# Nanobody mutations at the GHMP kinase C-terminal domain of *Xanthomonas arboricola* pv. *pruni*

This site sets a mixed chemical problem. A greasy surface, formed where helices meet the edge of a strand, has to be covered with nonpolar side chains. Around it lie charged groups of both signs and exposed backbone that can hydrogen bond. A binder must fill the greasy part without stranding polar groups there, and still satisfy the rim.

The target is the GHMP kinase C-terminal domain-containing protein, or possibly one domain of it. Nothing here was measured: the structures are models, and each effect was judged by comparing how a structure prediction model scored the interfaces.

Target sequence: MQSMTIEQLRAANVAGGVAGVTLKGSGGAFLVQIATRSGAQAVLAKARSVEPRRFGNPASAFNVLRDIEGRQGFV

Starting nanobody: QVQLQESGGGLVQPGGSLRLSCAASGSISSISALGWYRQAPGKQREPVAISLSGSIRAYAEPVKGRFTISRDNAQNKVYLQMNSLKPEDTAVYYCWLRPRGASDGSWGQGTQVTVSS

Co-folded model of the target and the binder:
């Protein structure tokens, strides 16, 4: 199983390489599973790690995903 | 301030389909993030689908493959196409939008979806 940090996910999103994202329940927590356009599957990992990032509820995971696109007026 | 109004809810049989719409009012230049959430009786509001301006669309696992989020940027509308509906999809569905430059998003008032055999 491959992993992807938030920075790698952000870069993949900018490059158009993300095919889909699923929020999956696992052992009382939630994981973010990413499908790439190349067909690979990955899990969102903690910073500088291959360890899966676990979320206590789905809203926390979605909040992280909402912030990937940037929310301030850097444009 | 953006105001949101959901529509398209209703009563359907299991296996049926509905298309929810969310119309944004007020002045916005673009949308940086948008999503659909739902709340069943006695449960916490939970996320269903989120769409970012890039290629990322995220779905909660129970709805993956059955629900599709989309947007019409010219009209500031967001849609949720719900196929193969199940009784466990019964809930009030809320849209959420965050305009570009905003620190947080706005919630709609909700539309009821009831899936009953």
């Amino acid at each position: 199983m491959q992993s992807m940090t938030i920075e790698q996910l952000r870069a993949a999103n900018v490059a158009g390489g993300v095919a889909g994202v699923t929020l999956k329940g696992s052992g009382g927590a939630f994981l973010v599973q990413i499908a790439t356009r190349s067909g690979a599957q990955a899990v969102l990992a903690k910073a500088r790690s291959v360890e899966p990032r676990r979320f206590g509820n789905p809203a926390s995971a979605f909040n992280v995903l909402r912030d990937i696109e940037g929310r301030q007026g850097f444009v | 301030q953006v105001q949101l109004q959901e529509s398209g809810g209703g009563l359907v049989q299991p296996g049926g389909s509905l298309r929810l719409s969310c119309a944004a009012s007020g002045s916005i230049s673009s949308i940086s993030a948008l999503g659909w959430y739902r709340q069943a009786p006695g449960k916490q509001r939970e996320p269903v689908a989120i769409s970012l301006s890039g290629s990322i669309r995220a779905y909660a696992e129970p709805v993956k493959g059955r629900f599709t989020i989309s947007r019409d940027n010219a009209q500031n509308k967001v849609y949720l196409q719900m196929n193969s509906l199940k009784p466990e999809d019964t809930a009030v569905y809320y849209c959420w939008l965050r305009p570009r430059g905003a620190s947080d998003g706005s919630w709609g008032q909700g539309t009821q979806v009831t899936v009953s055999s």

Residues are numbered sequentially along each chain, so nanobody numbers may differ from antibody schemes. In the starting model, CDR2 did most of the work. The binder's Ile50, Leu52 and Ile56 covered nonpolar target residues, while its Arg57 and Tyr59 paired through their backbones with the target strand at Val21 and Leu23. In CDR3, the binder's Arg98 reached the target's Arg66 backbone and Asp67.

Each round mutated the running best design, called the parent. A better variant became the new parent; otherwise the parent stayed.

## I50L

Round 1 changed Ile50, at the start of CDR2, to leucine. The mutation was predicted to stabilize the complex, and I50L became the parent. Ile50 had rested against the target's Phe62 and Arg66; Leu50 kept both and added Leu65. The extra nonpolar neighbor probably helped. Elsewhere, the binder's Ser55 gained a hydrogen bond to the target's Asn13 backbone, while Arg98 lost its salt bridge with Asp67.

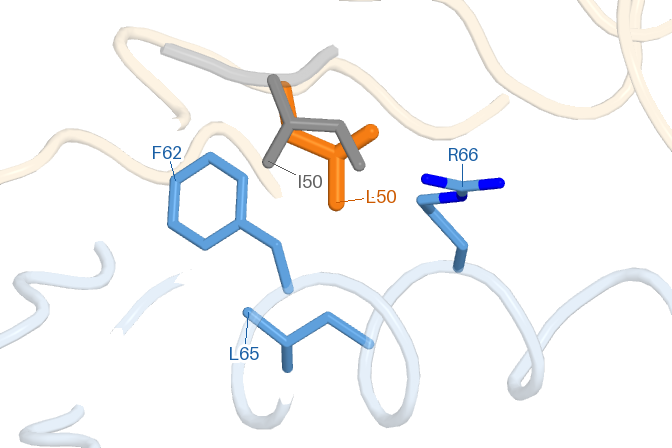
Close-up of I50L, with the old side chain in gray, the new one in orange, and the target's Phe62, Leu65 and Arg66 in blue. Each close-up shows one of several predicted models, with close polar atoms joined by dashes; only those that persist from model to model count as bonds in the text.

## S55F

Round 2 put phenylalanine at position 55 in CDR2, and the variant was a far poorer predicted binder than the parent. The Ser55 side chain had hydrogen bonded to the backbones of the target's Ala12, Asn13 and Val18, and its own backbone had paired with Asn13. Phe55 kept a backbone hydrogen bond to Asn13 and contact with Gly16, but lost the rest. The space here is probably too tight for a large side chain.

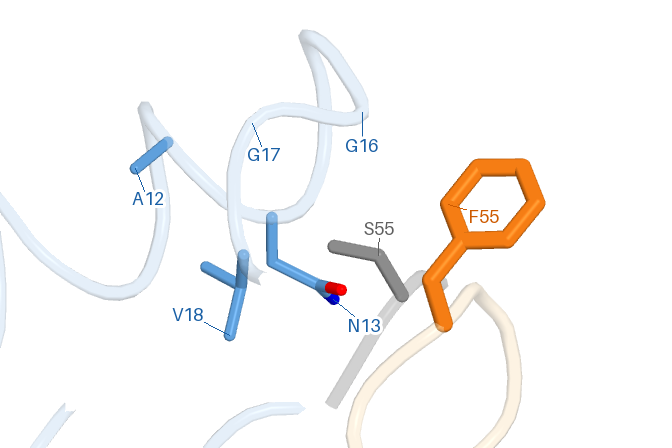
Close-up of S55F beside the target's Ala12, Asn13, Gly16, Gly17 and Val18.

## S55N, Y59W and R100K

Round 3 combined two CDR2 mutations with one in CDR3. Together they underperformed the parent in silico by a wide margin. Asn55 only grazed the target's Asn13, Gly16 and Val18, so the network around Ser55 was gone. Trp59 kept the backbone pairing with the target's Val21 and Leu23. Arg100 had held no steady contact, and Lys100 merely brushed the target's Arg71. The main contact loss was at position 55, where asparagine, though polar, is still larger than serine; the round cannot separate the three effects.

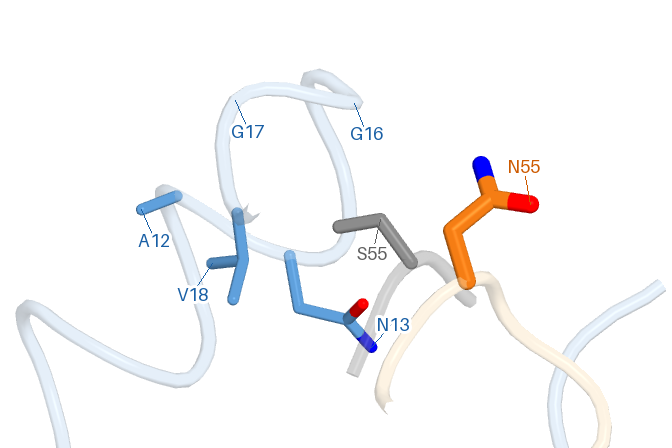
Close-up of S55N beside the target's Ala12, Asn13, Gly16, Gly17 and Val18.

## L52N, G54Y and W96F

Round 4 changed two CDR2 residues and one in CDR3, and the trio was predicted to destabilize the complex strongly. Leu52 had covered the target's Ile68 and Glu69; Asn52 hydrogen bonded to Asn13 instead. Gly54 gave up its backbone hydrogen bond to Glu69, and Tyr54 lay against Asn13, Val14 and Glu69. Phe96 still met the target's Arg66, as Trp96 had. Nearby, the binder's Ile56 lost Leu9 and its Ala58 lost Phe62, although Arg98 regained its salt bridge with Asp67. Trading nonpolar Leu52 for a polar residue may have contributed, but no single mutation can be blamed.

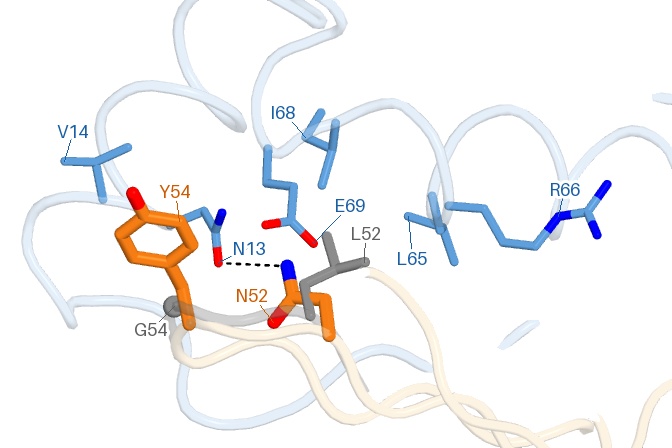
Close-up of L52N and G54Y beside the target's Asn13, Val14, Leu65, Arg66, Ile68 and Glu69.

## R57H

Round 5 replaced Arg57, in CDR2, with histidine. This variant, too, fell far below the parent as a predicted binder. The backbone pairing with the target's Val21 survived the change, and the arginine side chain had shown no steady contact to lose. The binder's Ser55 did lose its backbone pairing with Asn13 and its contact with Gly16. These shifts do not clearly explain so large a drop.

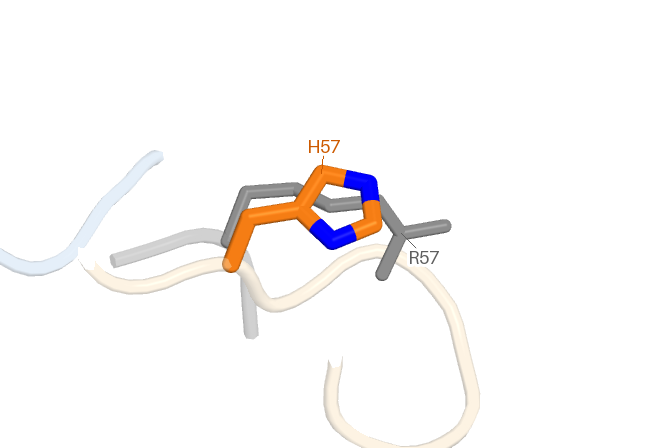
Close-up of R57H, where no target residue lies close enough to be drawn.

## L52Y, S55E and I56V

Round 6 altered three CDR2 residues at once, and the result was a much poorer predicted binder. In the parent, Leu52 covered the target's Ile68 and Glu69, Ser55 bonded around Asn13, and Ile56 sat among Leu9, Asn13, Val18 and Val21. The model found no dependable placement for the variant, so its new contacts cannot be read. Tyrosine and glutamate are both larger than the residues they replaced, which may have caused crowding, but the three effects remain tangled.

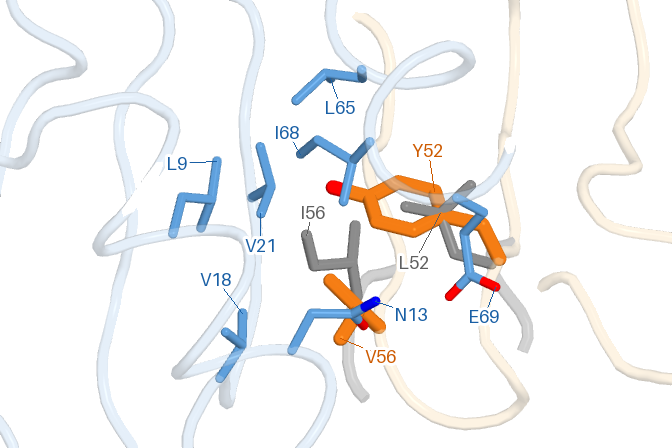
Close-up of L52Y and I56V, laid onto the earlier design's pose, beside the target's Leu9, Asn13, Val18, Val21, Leu65, Ile68 and Glu69.

## L52H

Round 7 tested position 52 alone, with histidine in place of leucine. It underperformed heavily in silico. His52 still lay against the target's Ile68 and Glu69, and the binder's Ala33 even gained contact with Arg66, while Ser55 lost its backbone pairing with Asn13. Histidine is more polar than leucine and probably suits Ile68 less well, though the contacts alone would not suggest such a large loss.

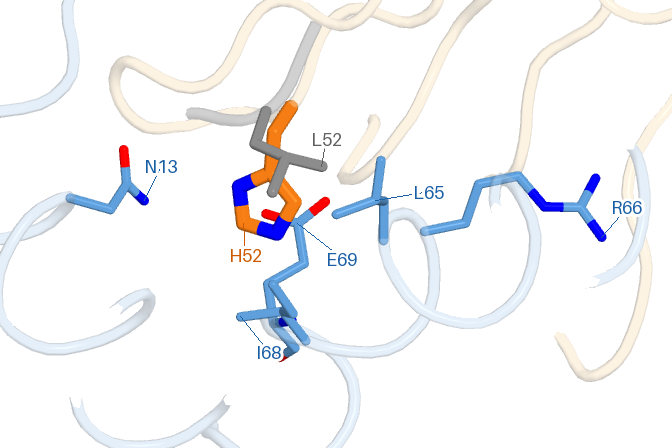
Close-up of L52H beside the target's Asn13, Leu65, Arg66, Ile68 and Glu69.

## A58F

Round 8 enlarged Ala58, near the end of CDR2, to phenylalanine, which was predicted to destabilize the complex severely. Ala58 had fitted against the target's Val21 and Phe62. With Phe58, the model no longer placed the binder reliably. The likeliest reason is size: there seems to be little room between the CDR2 backbone and the target here.

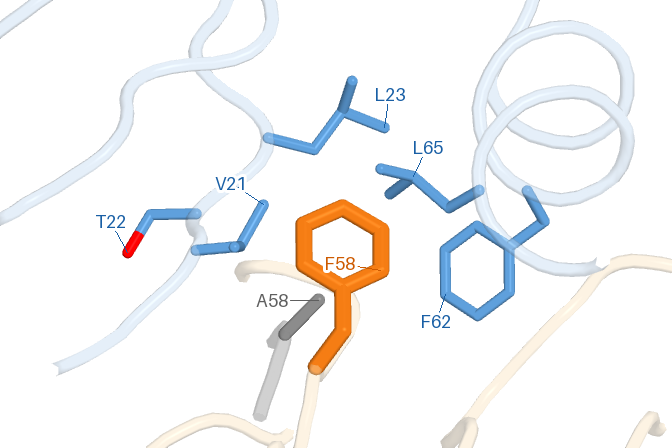
Close-up of A58F beside the target's Val21, Thr22, Leu23, Phe62 and Leu65.

## Y59F, P99L and A102M

Round 9 joined one CDR2 mutation to two in CDR3. The combination outperformed the parent in silico and became the new parent. Phe59 kept the backbone pairing with the target's Val21 and Leu23. Neither Pro99 nor Leu99 held a steady target contact, and Met102 only brushed Arg71, where Ala102 had touched nothing. The contacts do not account for the gain, and the round does not show which mutation brought it.

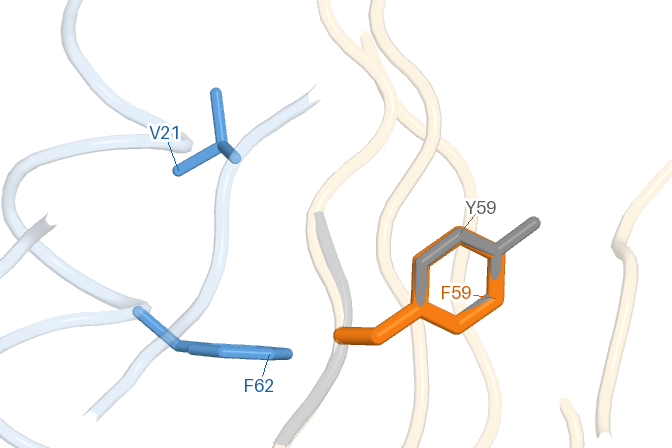
Close-up of Y59F beside the target's Val21 and Phe62.

## L50I, G54S and F59Y

Round 10 returned positions 50 and 59 to their starting residues and added a serine at position 54, all in CDR2. It was a far poorer predicted binder. Leu50 had contacted the target's Phe62, Leu65 and Arg66, Gly54 had made a backbone hydrogen bond to Glu69, and Phe59 had paired with the strand. None of this could be traced in the variant, whose placement was unreliable. Losing Leu50 may have hurt, but the three mutations were not separated.

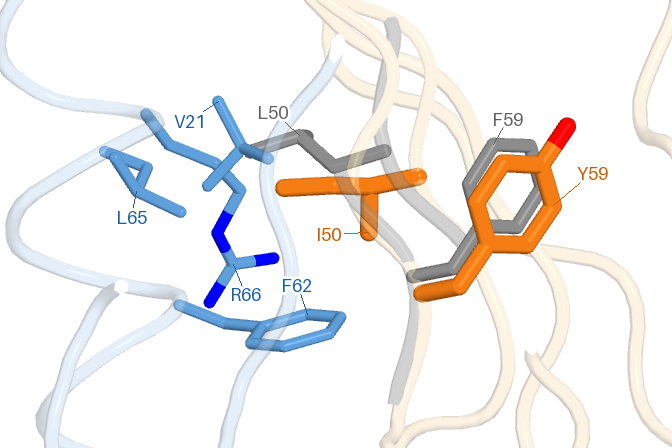
Close-up of F59Y and L50I beside the target's Val21, Phe62, Leu65 and Arg66.

## L50F

Round 11 tried phenylalanine at position 50, and the predicted complex was strongly destabilized. Phe50 stayed against the target's Phe62 but lost Leu65 and Arg66. The binder's Leu52 shifted toward those two residues and away from Ile68, and Gly54 lost its backbone hydrogen bond to Glu69. The larger aromatic ring probably fits this spot less well than leucine.

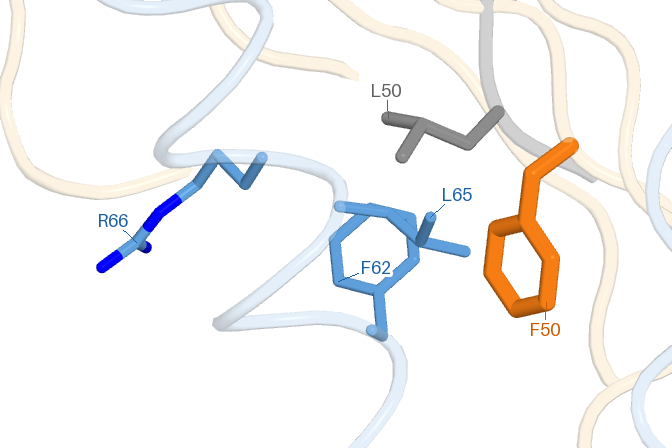
Close-up of L50F beside the target's Phe62, Leu65 and Arg66.

## S32D, R57Y and R98F

Round 12 spread three mutations over CDR1, CDR2 and CDR3, and the variant ranked far below the parent as a predicted binder. Ser32 had skimmed the target's Glu69 and Gly70, Arg57 had paired with Val21, and Arg98 had hydrogen bonded to the Arg66 backbone and lain against Arg71. The variant had no trustworthy placement. Asp32 would bring a negative charge near Glu69, a plausible source of repulsion, but the loss cannot be divided among the three.

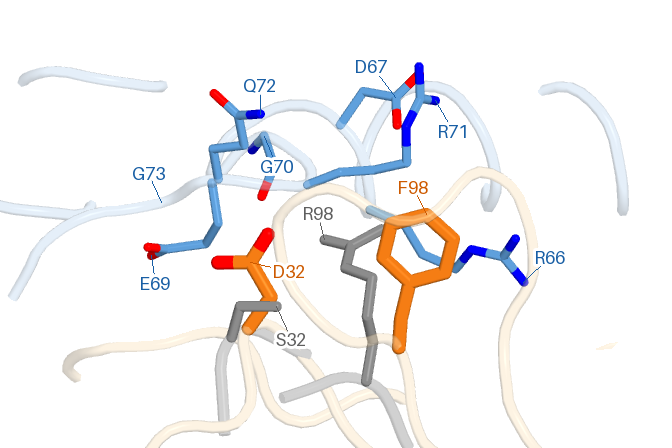
Close-up of R98F and S32D, laid onto the earlier design's pose, beside the target's Arg66, Asp67, Glu69, Gly70, Arg71, Gln72 and Gly73.

## G54N

Round 13 changed Gly54 alone, to asparagine, and the variant did far worse in silico. On paper Asn54 gained: its side chain hydrogen bonded to the target's Glu69 and it touched Asn13. But Gly54's backbone hydrogen bond to Glu69 disappeared, as did several Ser55 hydrogen bonds around Ala12 and Asn13. There may be no room here for any side chain beyond glycine's hydrogen.

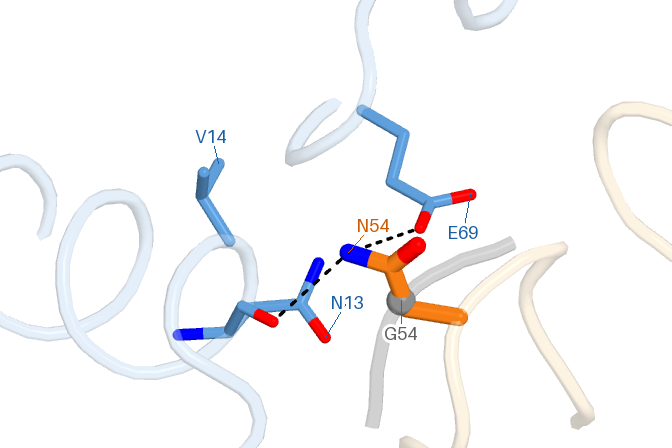
Close-up of G54N beside the target's Asn13, Val14 and Glu69.

## I56F

Round 14 replaced Ile56, in CDR2, with phenylalanine. The variant was the better predicted binder and became the new parent. Phe56 kept the target's Asn13, Val18, Val21 and Ile68 and added Leu65, giving up Leu9 and a backbone hydrogen bond to Asn13. Its larger nonpolar surface probably suits this greasy patch. Several Ser55 hydrogen bonds vanished here too, so their loss alone need not be costly. The binder's Arg98 regained its salt bridge with Asp67.

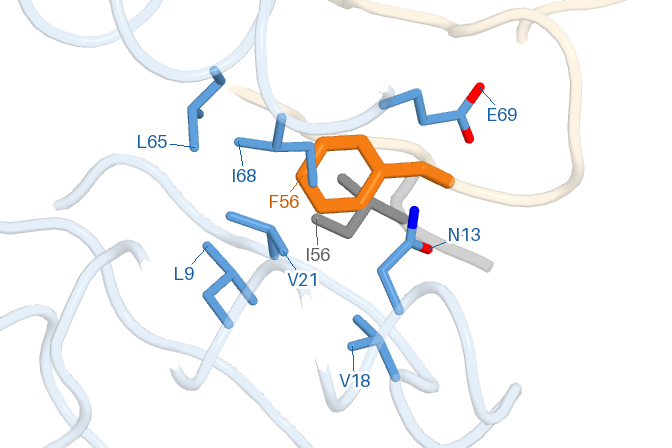
Close-up of I56F beside the target's Leu9, Asn13, Val18, Val21, Leu65, Ile68 and Glu69.

## F59Y

Round 15 restored tyrosine at position 59 by itself. It was predicted to leave stability about the same, and the parent, with Phe59, was kept. Both residues paired through their backbones with the target's Val21 and Leu23. The tyrosine hydroxyl apparently adds little in this setting.

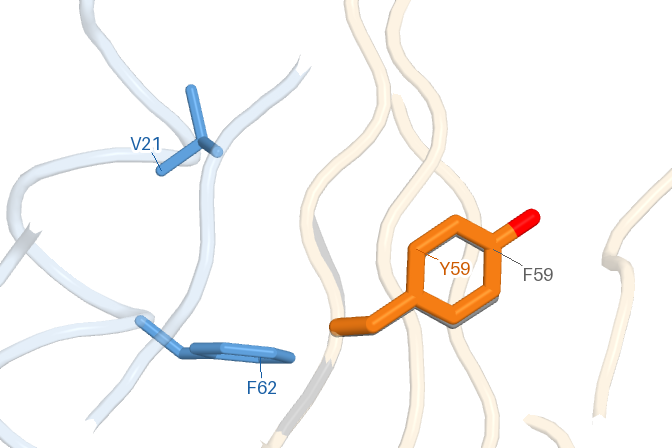
Close-up of F59Y beside the target's Val21 and Phe62.

## F56W, F59W and R98K

Round 16 placed tryptophans at two CDR2 positions and lysine at position 98 in CDR3. The set was predicted to be strongly destabilizing. Phe56 had filled the patch around the target's Val18, Val21, Leu65 and Ile68, and Arg98 had bridged Asp67, bonded to the Arg66 backbone and rested on Gln72. No reliable placement emerged for the variant. Trp56 may simply be too large, but the three changes were never separated.

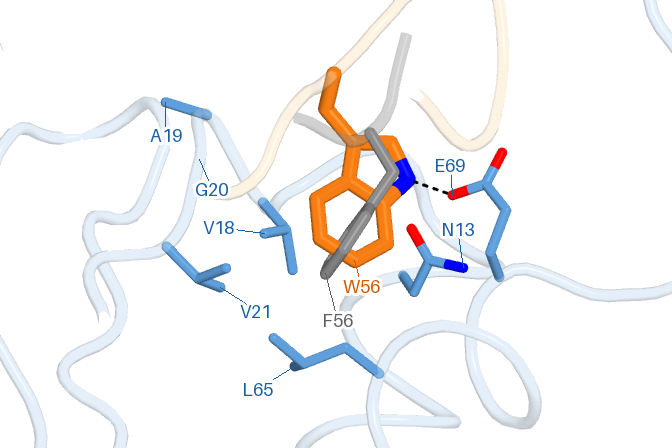
Close-up of F56W beside the target's Asn13, Val18, Ala19, Gly20, Val21, Leu65 and Glu69.

## L52Y

Round 17 tested tyrosine at position 52 on its own, and it proved a far poorer predicted binder. Leu52 had lain across the target's Arg66, Ile68 and Glu69; Tyr52 had no dependable position. Like asparagine and histidine before it, tyrosine brings a polar group to a spot that appears to favor a purely nonpolar one.

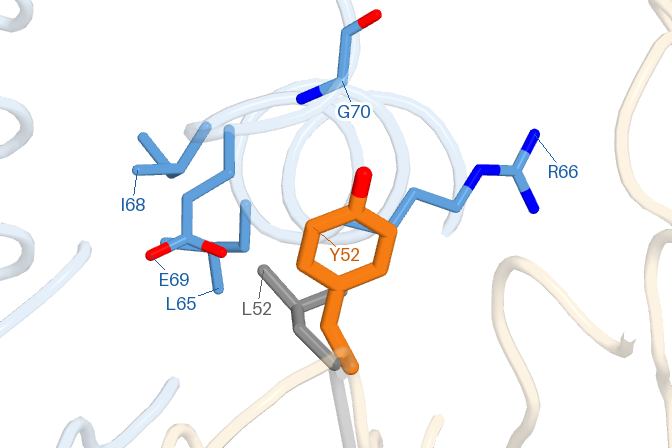
Close-up of L52Y beside the target's Leu65, Arg66, Ile68, Glu69 and Gly70.

## Final design

The best design was the parent from round 14, carrying I50L, I56F, Y59F, P99L and A102M. It is a far better predicted binder than the starting nanobody, and its modelled interface is confident.

Final nanobody: QVQLQESGGGLVQPGGSLRLSCAASGSISSISALGWYRQAPGKQREPVALSLSGSFRAFAEPVKGRFTISRDNAQNKVYLQMNSLKPEDTAVYYCWLRLRGMSDGSWGQGTQVTVSS

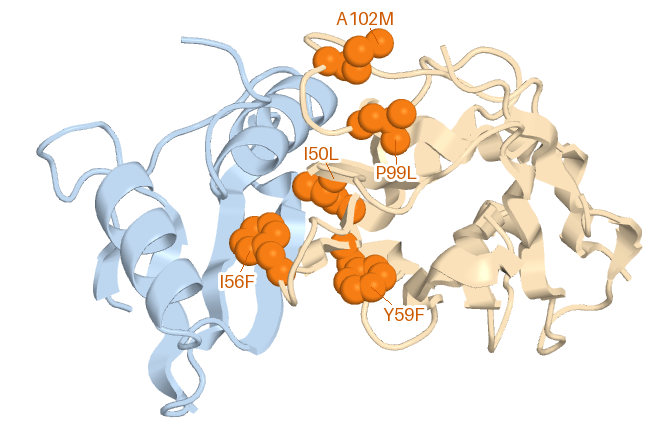
The whole final complex, with the target in pale blue, the binder in pale orange, and the side chains that differ from the start as orange spheres.

## What this target wants from a binder

The predictions favor a nonpolar CDR2 face of carefully chosen sizes. Position 50 favors leucine, which meets the target's Phe62, Leu65 and Arg66; phenylalanine was too much. Position 52 also favors leucine, and every polar-bearing replacement failed, two of them when tested alone. Position 56 favors phenylalanine against Val18, Val21, Leu65 and Ile68; valine and tryptophan appeared only in losing combinations.

Small residues are favored at 54, 55 and 58. Asparagine at 54 and phenylalanine at 55 or 58 each failed alone. At 55, smallness may matter more than the serine's hydrogen bonds, since I56F improved the prediction while losing several of them.

Along the target strand, the backbones of binder residues 57, 59 and 61 pair with Val21 and Leu23. Phenylalanine and tyrosine are about equal at 59. Arginine is favored at 57 for reasons the contacts do not show. Arg98 is worth keeping for Asp67 and the Arg66 backbone, though its replacements were tested only alongside other mutations. The benefit of P99L and A102M likewise remains unassigned. Above all, the predictions advise against polar groups at 52 and added bulk at 54, 55 and 58.